# Nanobody mutants against a WGR domain-containing protein

The target is a WGR domain-containing protein from Bacillaceae, and the binder is a nanobody; each chain is numbered sequentially as shown.

Target sequence: MKRFEQMELILLPIEQGLIKIYVYGFNSKGAWGRVYAELNESNISIKGYHRKKTIIKALSKLNEKLLNKADS

Starting nanobody, the first template: EVQLVESGGGLVQAGGSLRLSCAASGFTISNYDGYWYRQAPGKEREWVAAIYDDGDTEYADSVKGRFTISRDNSKNTVYLQMNSLKPEDTAVYYCNVERDKGFGIIEEYWGQGTQVTVSS

A model of the two together, with the target as the first chain:
């Protein structure tokens, strides 16, 4: 179940389209959070305990997924 | 049978050390992010440490510098090295692993917990 009232949406335009980054949690010190990142049909989800680091990891994993799909 | 089993807990004096193990059977732990949590009586379970599938680590502020999470994929095991233990570290410690299977599906497993008791 999503915690809608604590959700942040970050939009990151790139040449391939618009990356949508959904950030849930990280509401207090030590609290876990989750980041969903998507572009077109590709998506990734990762849990973490540091907001910025978790966003960066989600983008890195999404990029790896996109490169494996598109660079054939 | 899929199983996570924690071990290595026990009674230790303040200032001492313990190493917790979280052994996986029935699946390969290297594809998962690993986590340690702890829960003291009457308190909410709290996150302690994380090790991601790329080897990066994170720690709760209360344990940073004292605890080290690691993994040994050849033994299918995640570890928590606990040094400079304090009475406030007394808790049941739980191992958790998680991965994104894609399509919004999260696969996770929990161990049964291992008791750590730190006496003064």
């Amino acid at each position: 179940m999503k915690r809608f009232e604590q959700m942040e949406l970050i939009l990151l335009p790139i040449e391939q389209g618009l990356i949508k980054i959904y950030v849930y949690g990280f509401n207090s010190k030590g609290a876990w959070g989750r980041v969903y990142a998507e572009l077109n049909e590709s998506n990734i989800s990762i849990k973490g305990y540091h907001r910025k680091k978790t966003i960066i990891k989600a983008l890195s994993k999404l990029n790896e997924k996109l490169l494996n799909k598109a660079d054939s | 049978e899929v199983q996570l089993v924690e071990s290595g807990g026990g009674l230790v004096q303040a200032g001492g050390s313990l190493r917790l193990s979280c052994a996986a059977s029935g699946f390969t732990i290297s594809n998962y992010d690993g986590y340690w949590y702890r829960q003291a009586p009457g308190k909410e379970r709290e996150w302690v440490a994380a090790i991601y599938d790329d080897g990066d680590t994170e720690y709760a502020d209360s344990v940073k510098g004292r605890f080290t999470i690691s993994r040994d994929n050849s033994k299918n095991t995640v570890y928590l090295q606990m040094n400079s233990l304090k009475p406030e570290d007394t808790a049941v410690y739980y191992c958790n692993v998680e991965r994104d299977k894609g399509f919004g599906i999260i696969e996770e497993y929990w161990g049964q917990g291992t008791q750590v008791t730190v006496s003064s």

Every structure and every effect described here is computed, and no laboratory measurement of binding stands behind any of them.

1. The first mutant carries T57W in CDR2 and I105R in CDR3. Its predicted affinity is higher than the template's, so it becomes the new template. At position 57 the contact is the same before and after: the binder's backbone hydrogen-bonds to the target's K53, whichever side chain is present. Position 105 has no steady target contact as either isoleucine or arginine. The new contacts lie elsewhere: the binder's W47 packs against the target's W32, A60 packs against Y49, and the backbone of D61 hydrogen-bonds to Y49. The contacts of the two mutated residues do not explain the gain, and the two mutations are not separated.

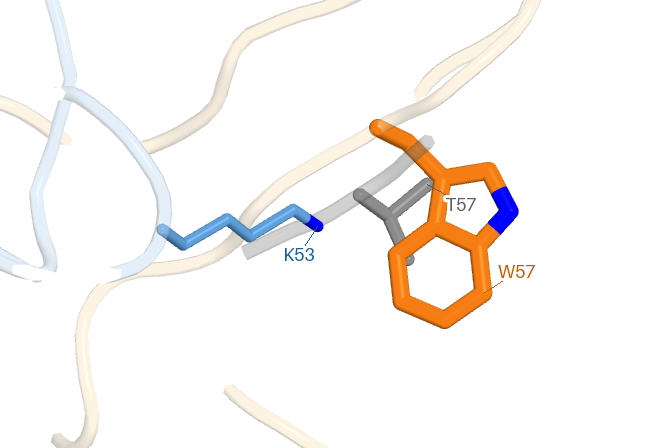
T57W in the binder, with the old side chain in gray, the new one in orange and the target's K53 in blue. These views use one predicted model apiece and draw its polar contacts as dashes; a bond that most other predictions lack is treated as absent in the text.

2. The next mutant combines E58K in CDR2 with E98K and G104L in CDR3. Predicted affinity is far lower, and the template is kept. In the template, E58 packs against the target's G48 and Y49 and hydrogen-bonds to H50 and to the backbone of Y49 and H50. E98 forms salt bridges with R34 and K47 and also packs against K47, while the backbone of G104 hydrogen-bonds to N43. For the mutant, the model finds no dependable placement, so no replacement contacts can be read. A likely factor is charge, since two acidic residues become basic beside a target surface rich in lysine and arginine. The share of each mutation, G104L included, remains unknown.

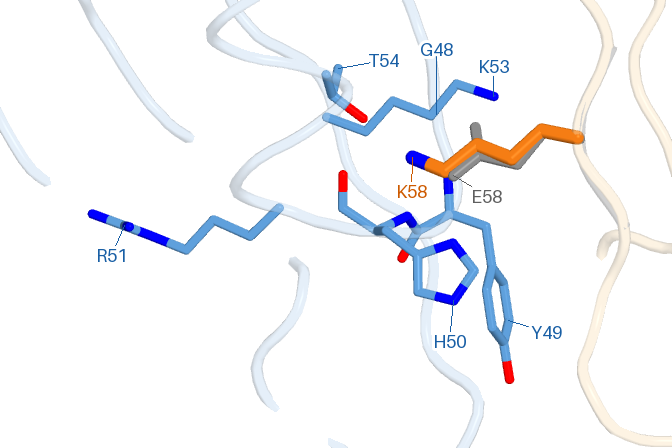
E58K in the binder, with the mutant laid onto the template's pose, near the target's G48, Y49, H50, R51, K53 and T54.

3. A single mutation, D54L, changes CDR2. Predicted affinity is lower, and the template does not change. D54 forms a salt bridge with K57 on a helix of the target; L54 instead packs against the target's E64. Other contacts go too: W47 no longer packs against W32, D56 loses its salt bridge with K53, and the backbone of W57 loses its hydrogen bond to K53. The probable reason is that leucine, being uncharged, cannot pair with a lysine as aspartate does.

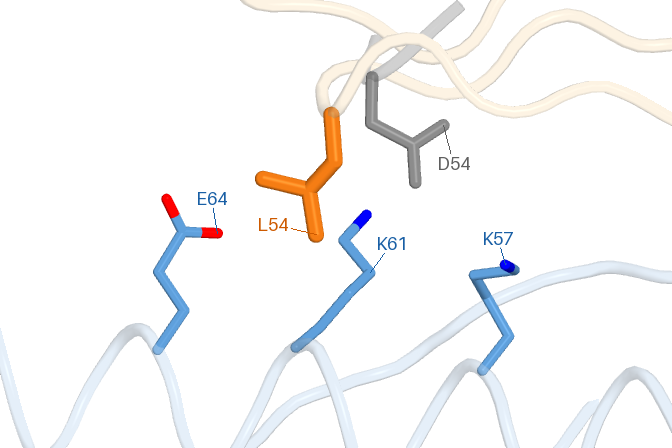
D54L in the binder, with the target's K57, K61 and E64.

4. In CDR3, F103Y adds a hydroxyl group to an aromatic ring. The mutant has higher predicted affinity and replaces the template. F103 makes only slight contact with the target's N43. Y103 packs against N43, its backbone hydrogen-bonds to N43, and its side chain hydrogen-bonds to the backbone of E41. Nearby, D100 now packs against S45 and I106 against R34. The polar hydroxyl, which phenylalanine lacks, plausibly helps here through the bond to E41.

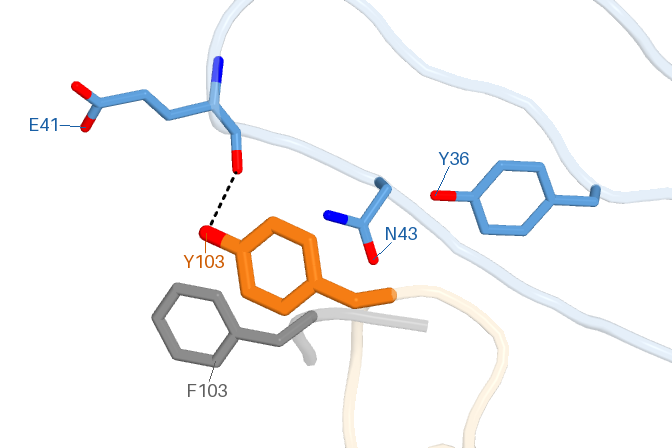
F103Y in the binder, with the target's Y36, E41 and N43.

5. Two CDR2 mutations, D53Q and Y59K, come together in this mutant. Its predicted affinity is lower, leaving the template in place. D53 forms a salt bridge with the target's helical K61, whereas Q53 makes a hydrogen bond to the same lysine. Position 59 only grazes Y49 and H50, as tyrosine or as lysine. The binder's D33 picks up a salt bridge with K61, but Y103 loses its hydrogen bond to the backbone of E41. Replacing a charged partner of K61 with a neutral one may contribute to the drop, though Y59K is not ruled out as a cause.

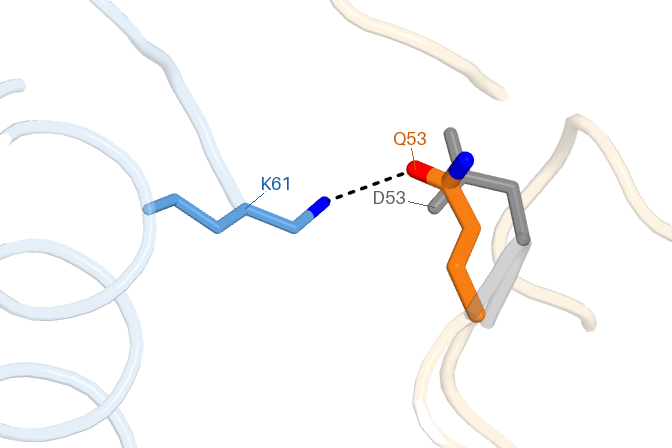
D53Q in the binder, with the target's K61.

6. Three CDR3 mutations are combined here: N96Y, Y103W and G104P. Predicted affinity falls far below the template's, and the template is retained. Before the change, N96 hydrogen-bonds to the target's K47, Y103 holds N43 and the backbone of E41, and G104 lightly touches Y36. Afterwards the model offers no trustworthy pose, so the fate of these contacts is unclear. The larger aromatic side chains and the rigid proline may be hard for the loop to accommodate, but nothing here shows which mutation does the damage.

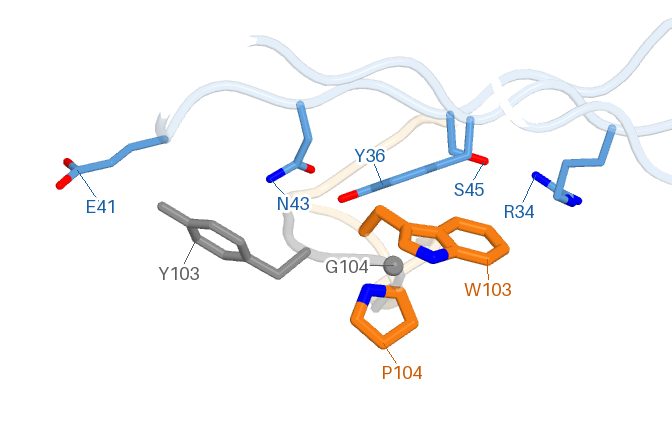
Y103W and G104P in the binder, with the target's R34, Y36, E41, N43 and S45.

7. E98D shortens an acidic side chain in CDR3 while keeping its charge. The result is lower predicted affinity, and the template stands. D98 still forms salt bridges with the target's R34 and K47, but the packing of E98 against K47 is gone. The backbone of G104 gains a hydrogen bond to N43. Against that, D100 stops packing against S45, and Y103 loses both its packing against N43 and its hydrogen bond to the backbone of E41. The likeliest reading is that aspartate, one carbon shorter, keeps the charge pairing but covers less of K47.

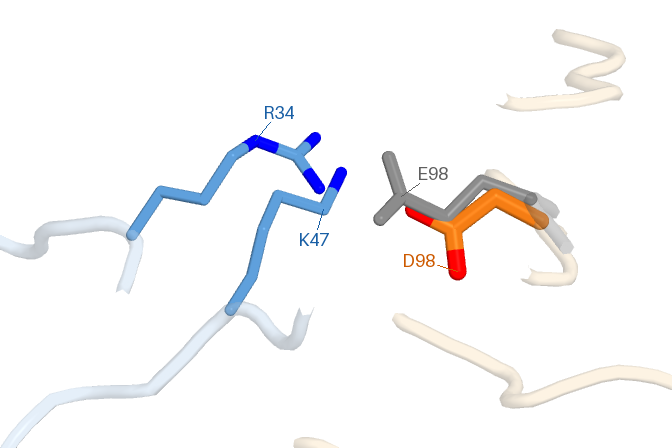
E98D in the binder, with the target's R34 and K47.

8. This mutant changes three loops at once: Y35S in CDR1, A50F in CDR2 and N96S in CDR3. Predicted affinity is higher, and the mutant becomes the template. Y35 packs against the target's K47 and N96 hydrogen-bonds to it; neither serine makes a steady contact. A50 has no steady contact either, but F50 packs against K47 and Y49. Elsewhere, D56 now packs against K57, and E58 exchanges its hydrogen bonds to the backbone of Y49 and H50 for a salt bridge with K53. W47 no longer packs against W32. The broad aromatic face of F50 may compensate for the contacts lost at 35 and 96, although the three mutations are not tested apart.

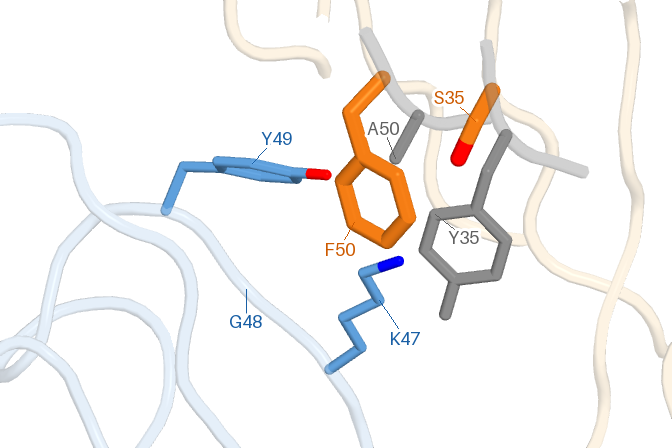
A50F and Y35S in the binder, with the target's K47, G48 and Y49.

9. F50A and Y52S in CDR2 are joined by E98R in CDR3. Predicted affinity is far lower, so the template remains. The template's F50 packs against the target's K47 and Y49, Y52 packs against K57, and E98 pairs with R34 while packing against K47. The mutant adopts a different pose. There A50 packs against G30 and W32, and S52 against W32. R98 forms a salt bridge with E5, packs against A31 and hydrogen-bonds to the backbone of W32, but lies near the similarly charged R3. Reversing the charge at 98 probably disfavors the original site beside R34 and K47; the loss of two aromatic side chains may matter as well.

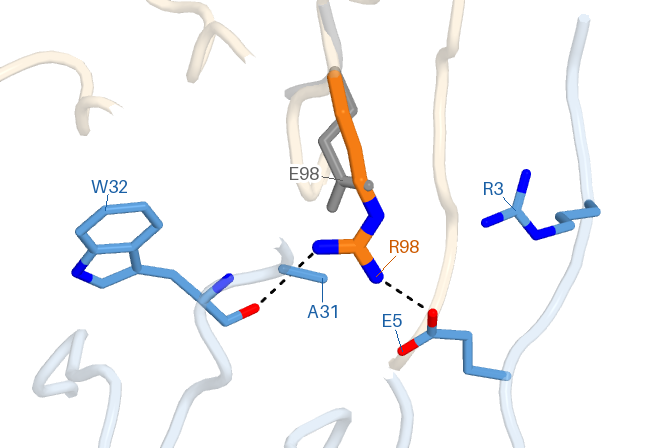
E98R in the binder, with the old binder laid onto the new pose, near the target's R3, E5, A31 and W32.

10. E98Q removes the charge at position 98 and nearly preserves the side chain's size. Predicted affinity is lower, and the template is unchanged. Q98 still packs against the target's K47 but has no salt bridge with R34. F50 shifts its packing from K47 to G48, Y52 adds packing against K53, I106 adds packing against S45, and E58 stops packing against Y49. The missing negative charge opposite R34 is the most direct explanation.

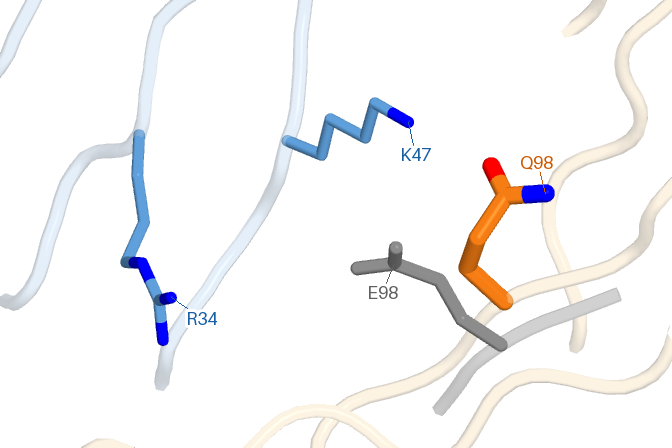
E98Q in the binder, with the target's R34 and K47.

11. Here F50E in CDR2 accompanies Y103H in CDR3. Predicted affinity is far lower, and the template carries on. F50 packs against the target's K47 and Y49, while E50 makes only slight contact with them. Y103 packs against N43 and its backbone hydrogen-bonds there; H103 merely grazes N43. E98 gains a salt bridge with K47, which evidently does not make up the difference. Glutamate lacks the aromatic surface of phenylalanine, a plausible part of the loss, but the effect of Y103H is not isolated.

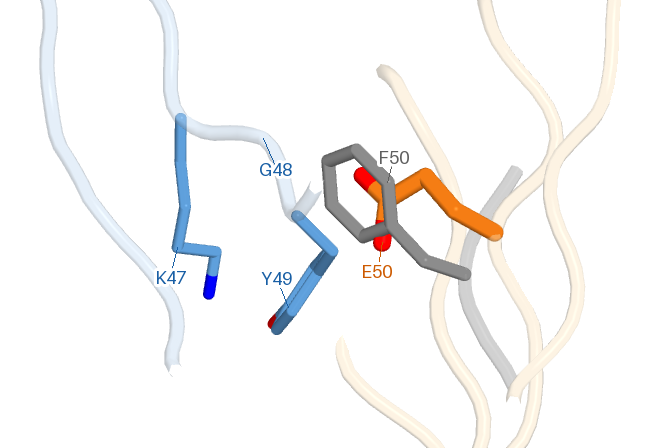
F50E in the binder, with the target's K47, G48 and Y49.

12. Y52G and D53G alter neighboring CDR2 residues, and G102S alters CDR3. The mutant's predicted affinity is far lower, and the template is not replaced. Y52 packs against the target's K57, D53 forms a salt bridge with K61, and G102 just touches N43. The model gives no reliable pose for the mutant. Glycine has no side chain with which to supply either the ring at 52 or the charge at 53, which probably contributes; the three mutations cannot be ranked against one another.

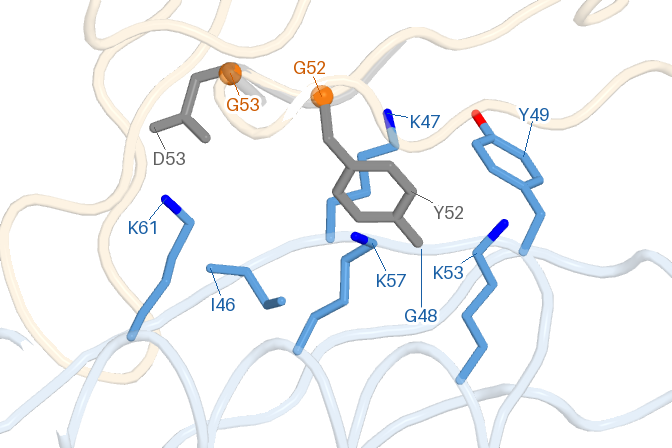
Y52G and D53G in the binder, with the mutant laid onto the template's pose, near the target's I46, K47, G48, Y49, K53, K57 and K61.

13. F50R in CDR2 is paired with G104N in CDR3. Predicted affinity is essentially unchanged, and the template is kept. R50 still packs against the target's K47 and Y49 and adds a hydrogen bond to the backbone of K47, though its positive charge sits near that lysine's. N104 packs against Y36 and hydrogen-bonds to S45, where G104 only brushes both. Y52, E58 and Y103 gain hydrogen bonds to the backbone of K47, Y49 and E41 respectively. In exchange, D56 loses packing against K57, E58 its salt bridge with K53, and D100 its packing against I44. The new polar contacts may roughly offset the losses and the like-charge proximity.

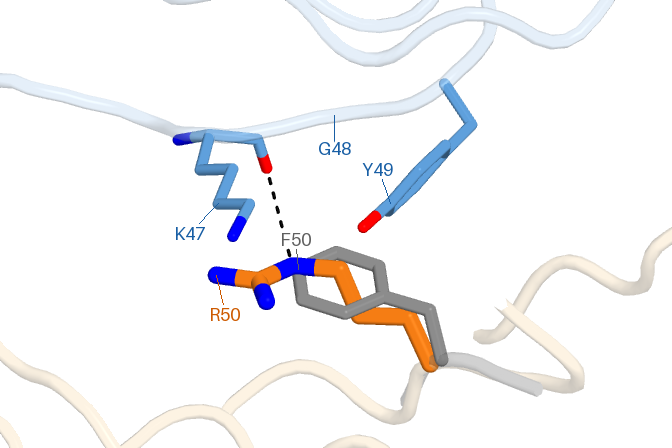
F50R in the binder, with the target's K47, G48 and Y49.

14. Y103F takes the hydroxyl off the CDR3 tyrosine. Predicted affinity is about the same, and the template stays. Both residues pack against the target's N43, and both keep the backbone hydrogen bond to it. In this template the tyrosine side chain has no hydrogen bond to E41, so removing its polar group probably costs little.

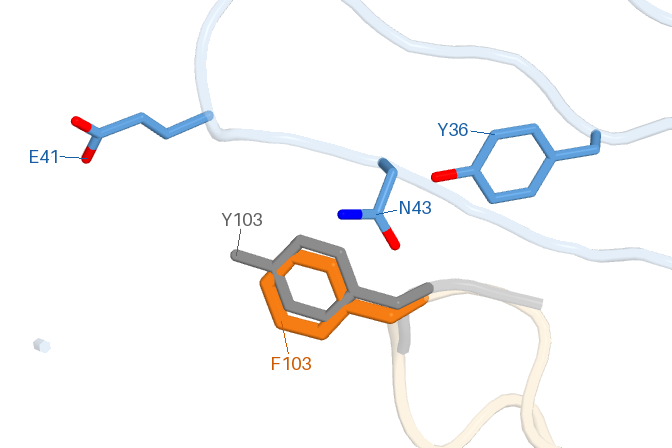
Y103F in the binder, with the target's Y36, E41 and N43.

15. F50V and Y52E both fall in CDR2. Predicted affinity is far lower, and the template holds. F50 packs against the target's K47 and Y49, and Y52 against K57. No dependable pose emerges for the mutant, so the contacts of V50 and E52 are unknown. Both mutations remove an aromatic ring, a likely contributor; the negative charge of E52 does not rescue the mutant, despite the lysines nearby.

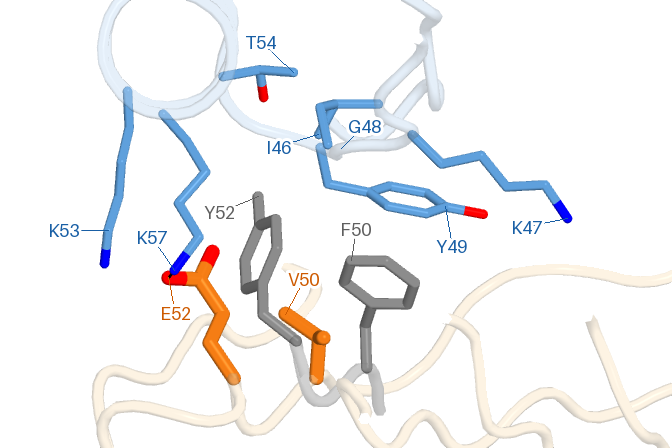
Y52E and F50V in the binder, with the target's I46, K47, G48, Y49, K53, T54 and K57.

16. Y52S is tested alone in CDR2. Predicted affinity is far lower, and the template is retained. Y52 packs against the target's K57, but S52 scarcely reaches it, and the pose shifts. New contacts do form: D54 pairs with K61, E98 with K47, and D100 hydrogen-bonds to S45. Several at K53 disappear, namely the salt bridge from D56, the hydrogen bond from the backbone of W57 and the packing of E58. Serine is too small to replace the aromatic surface of tyrosine, which probably explains much of the fall.

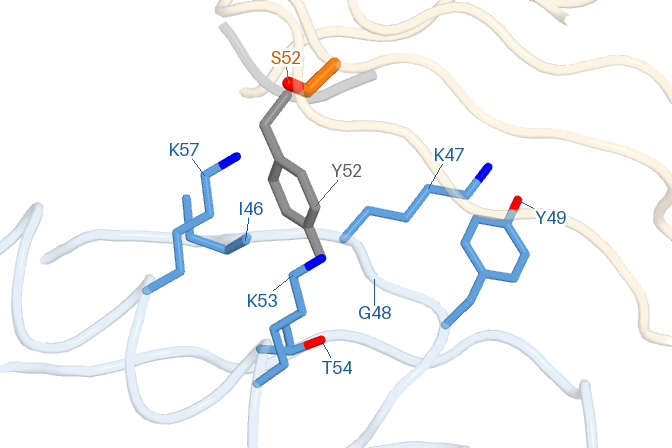
Y52S in the binder, with the target's I46, K47, G48, Y49, K53, T54 and K57.

The best design overall is the mutant of paragraph 8, which carries T57W, I105R, F103Y, Y35S, A50F and N96S relative to the starting nanobody. Its predicted affinity is far higher than the start's, and its modelled interface is held with moderate confidence.

Final nanobody: EVQLVESGGGLVQAGGSLRLSCAASGFTISNYDGSWYRQAPGKEREWVAFIYDDGDWEYADSVKGRFTISRDNSKNTVYLQMNSLKPEDTAVYYCSVERDKGYGRIEEYWGQGTQVTVSS

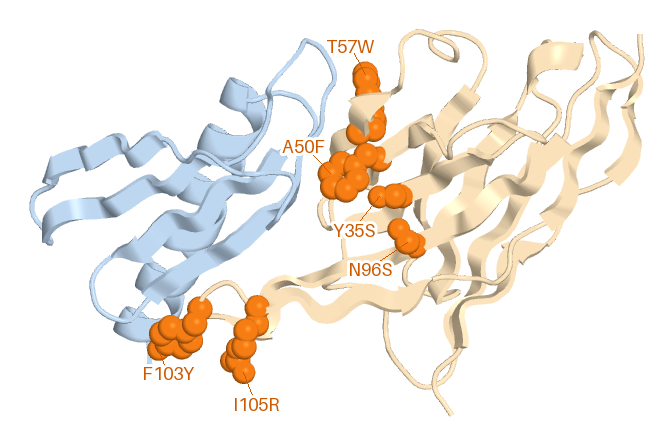
The whole final complex, with the target in pale blue, the binder in pale orange and the side chains that differ from the start as orange spheres.

What this target wants from a binder, as far as the predictions go, is negative charge and aromatic surface set against a strongly basic face. The clearest position is 98 in CDR3, beside the target's R34 and K47. The predictions favor glutamate there: aspartate keeps the charge but is too short, glutamine keeps the size but lacks the charge, and each alone lowers predicted affinity. Lysine and arginine appear only in mutants that fare far worse, always with other mutations, yet they point the same way.

In CDR2, position 52 favors tyrosine against the target's K57, and serine alone is enough to cause a large predicted loss. Position 54 favors aspartate, which pairs with K57, over leucine. Aspartate at 53, facing K61, also looks favorable, but its replacements were always tested in company. The same caution applies to E58, near Y49 and K53.

Position 50 seems to want a side chain that can cover K47 and Y49. Phenylalanine does so, and arginine, tested with G104N, appears tolerated; alanine, valine and glutamate occur only in combinations that do far worse. At 103, an aromatic ring against N43 suits the site. Tyrosine's hydroxyl helps in one template and makes no clear difference in another, while tryptophan and histidine are seen only in poor combinations.

The predictions therefore advise against placing positive charge at 98, trimming the tyrosine at 52, or giving up the acidic residue at 54. The benefit of T57W with I105R remains unexplained by their own contacts, so it is better taken as an observation than as a rule.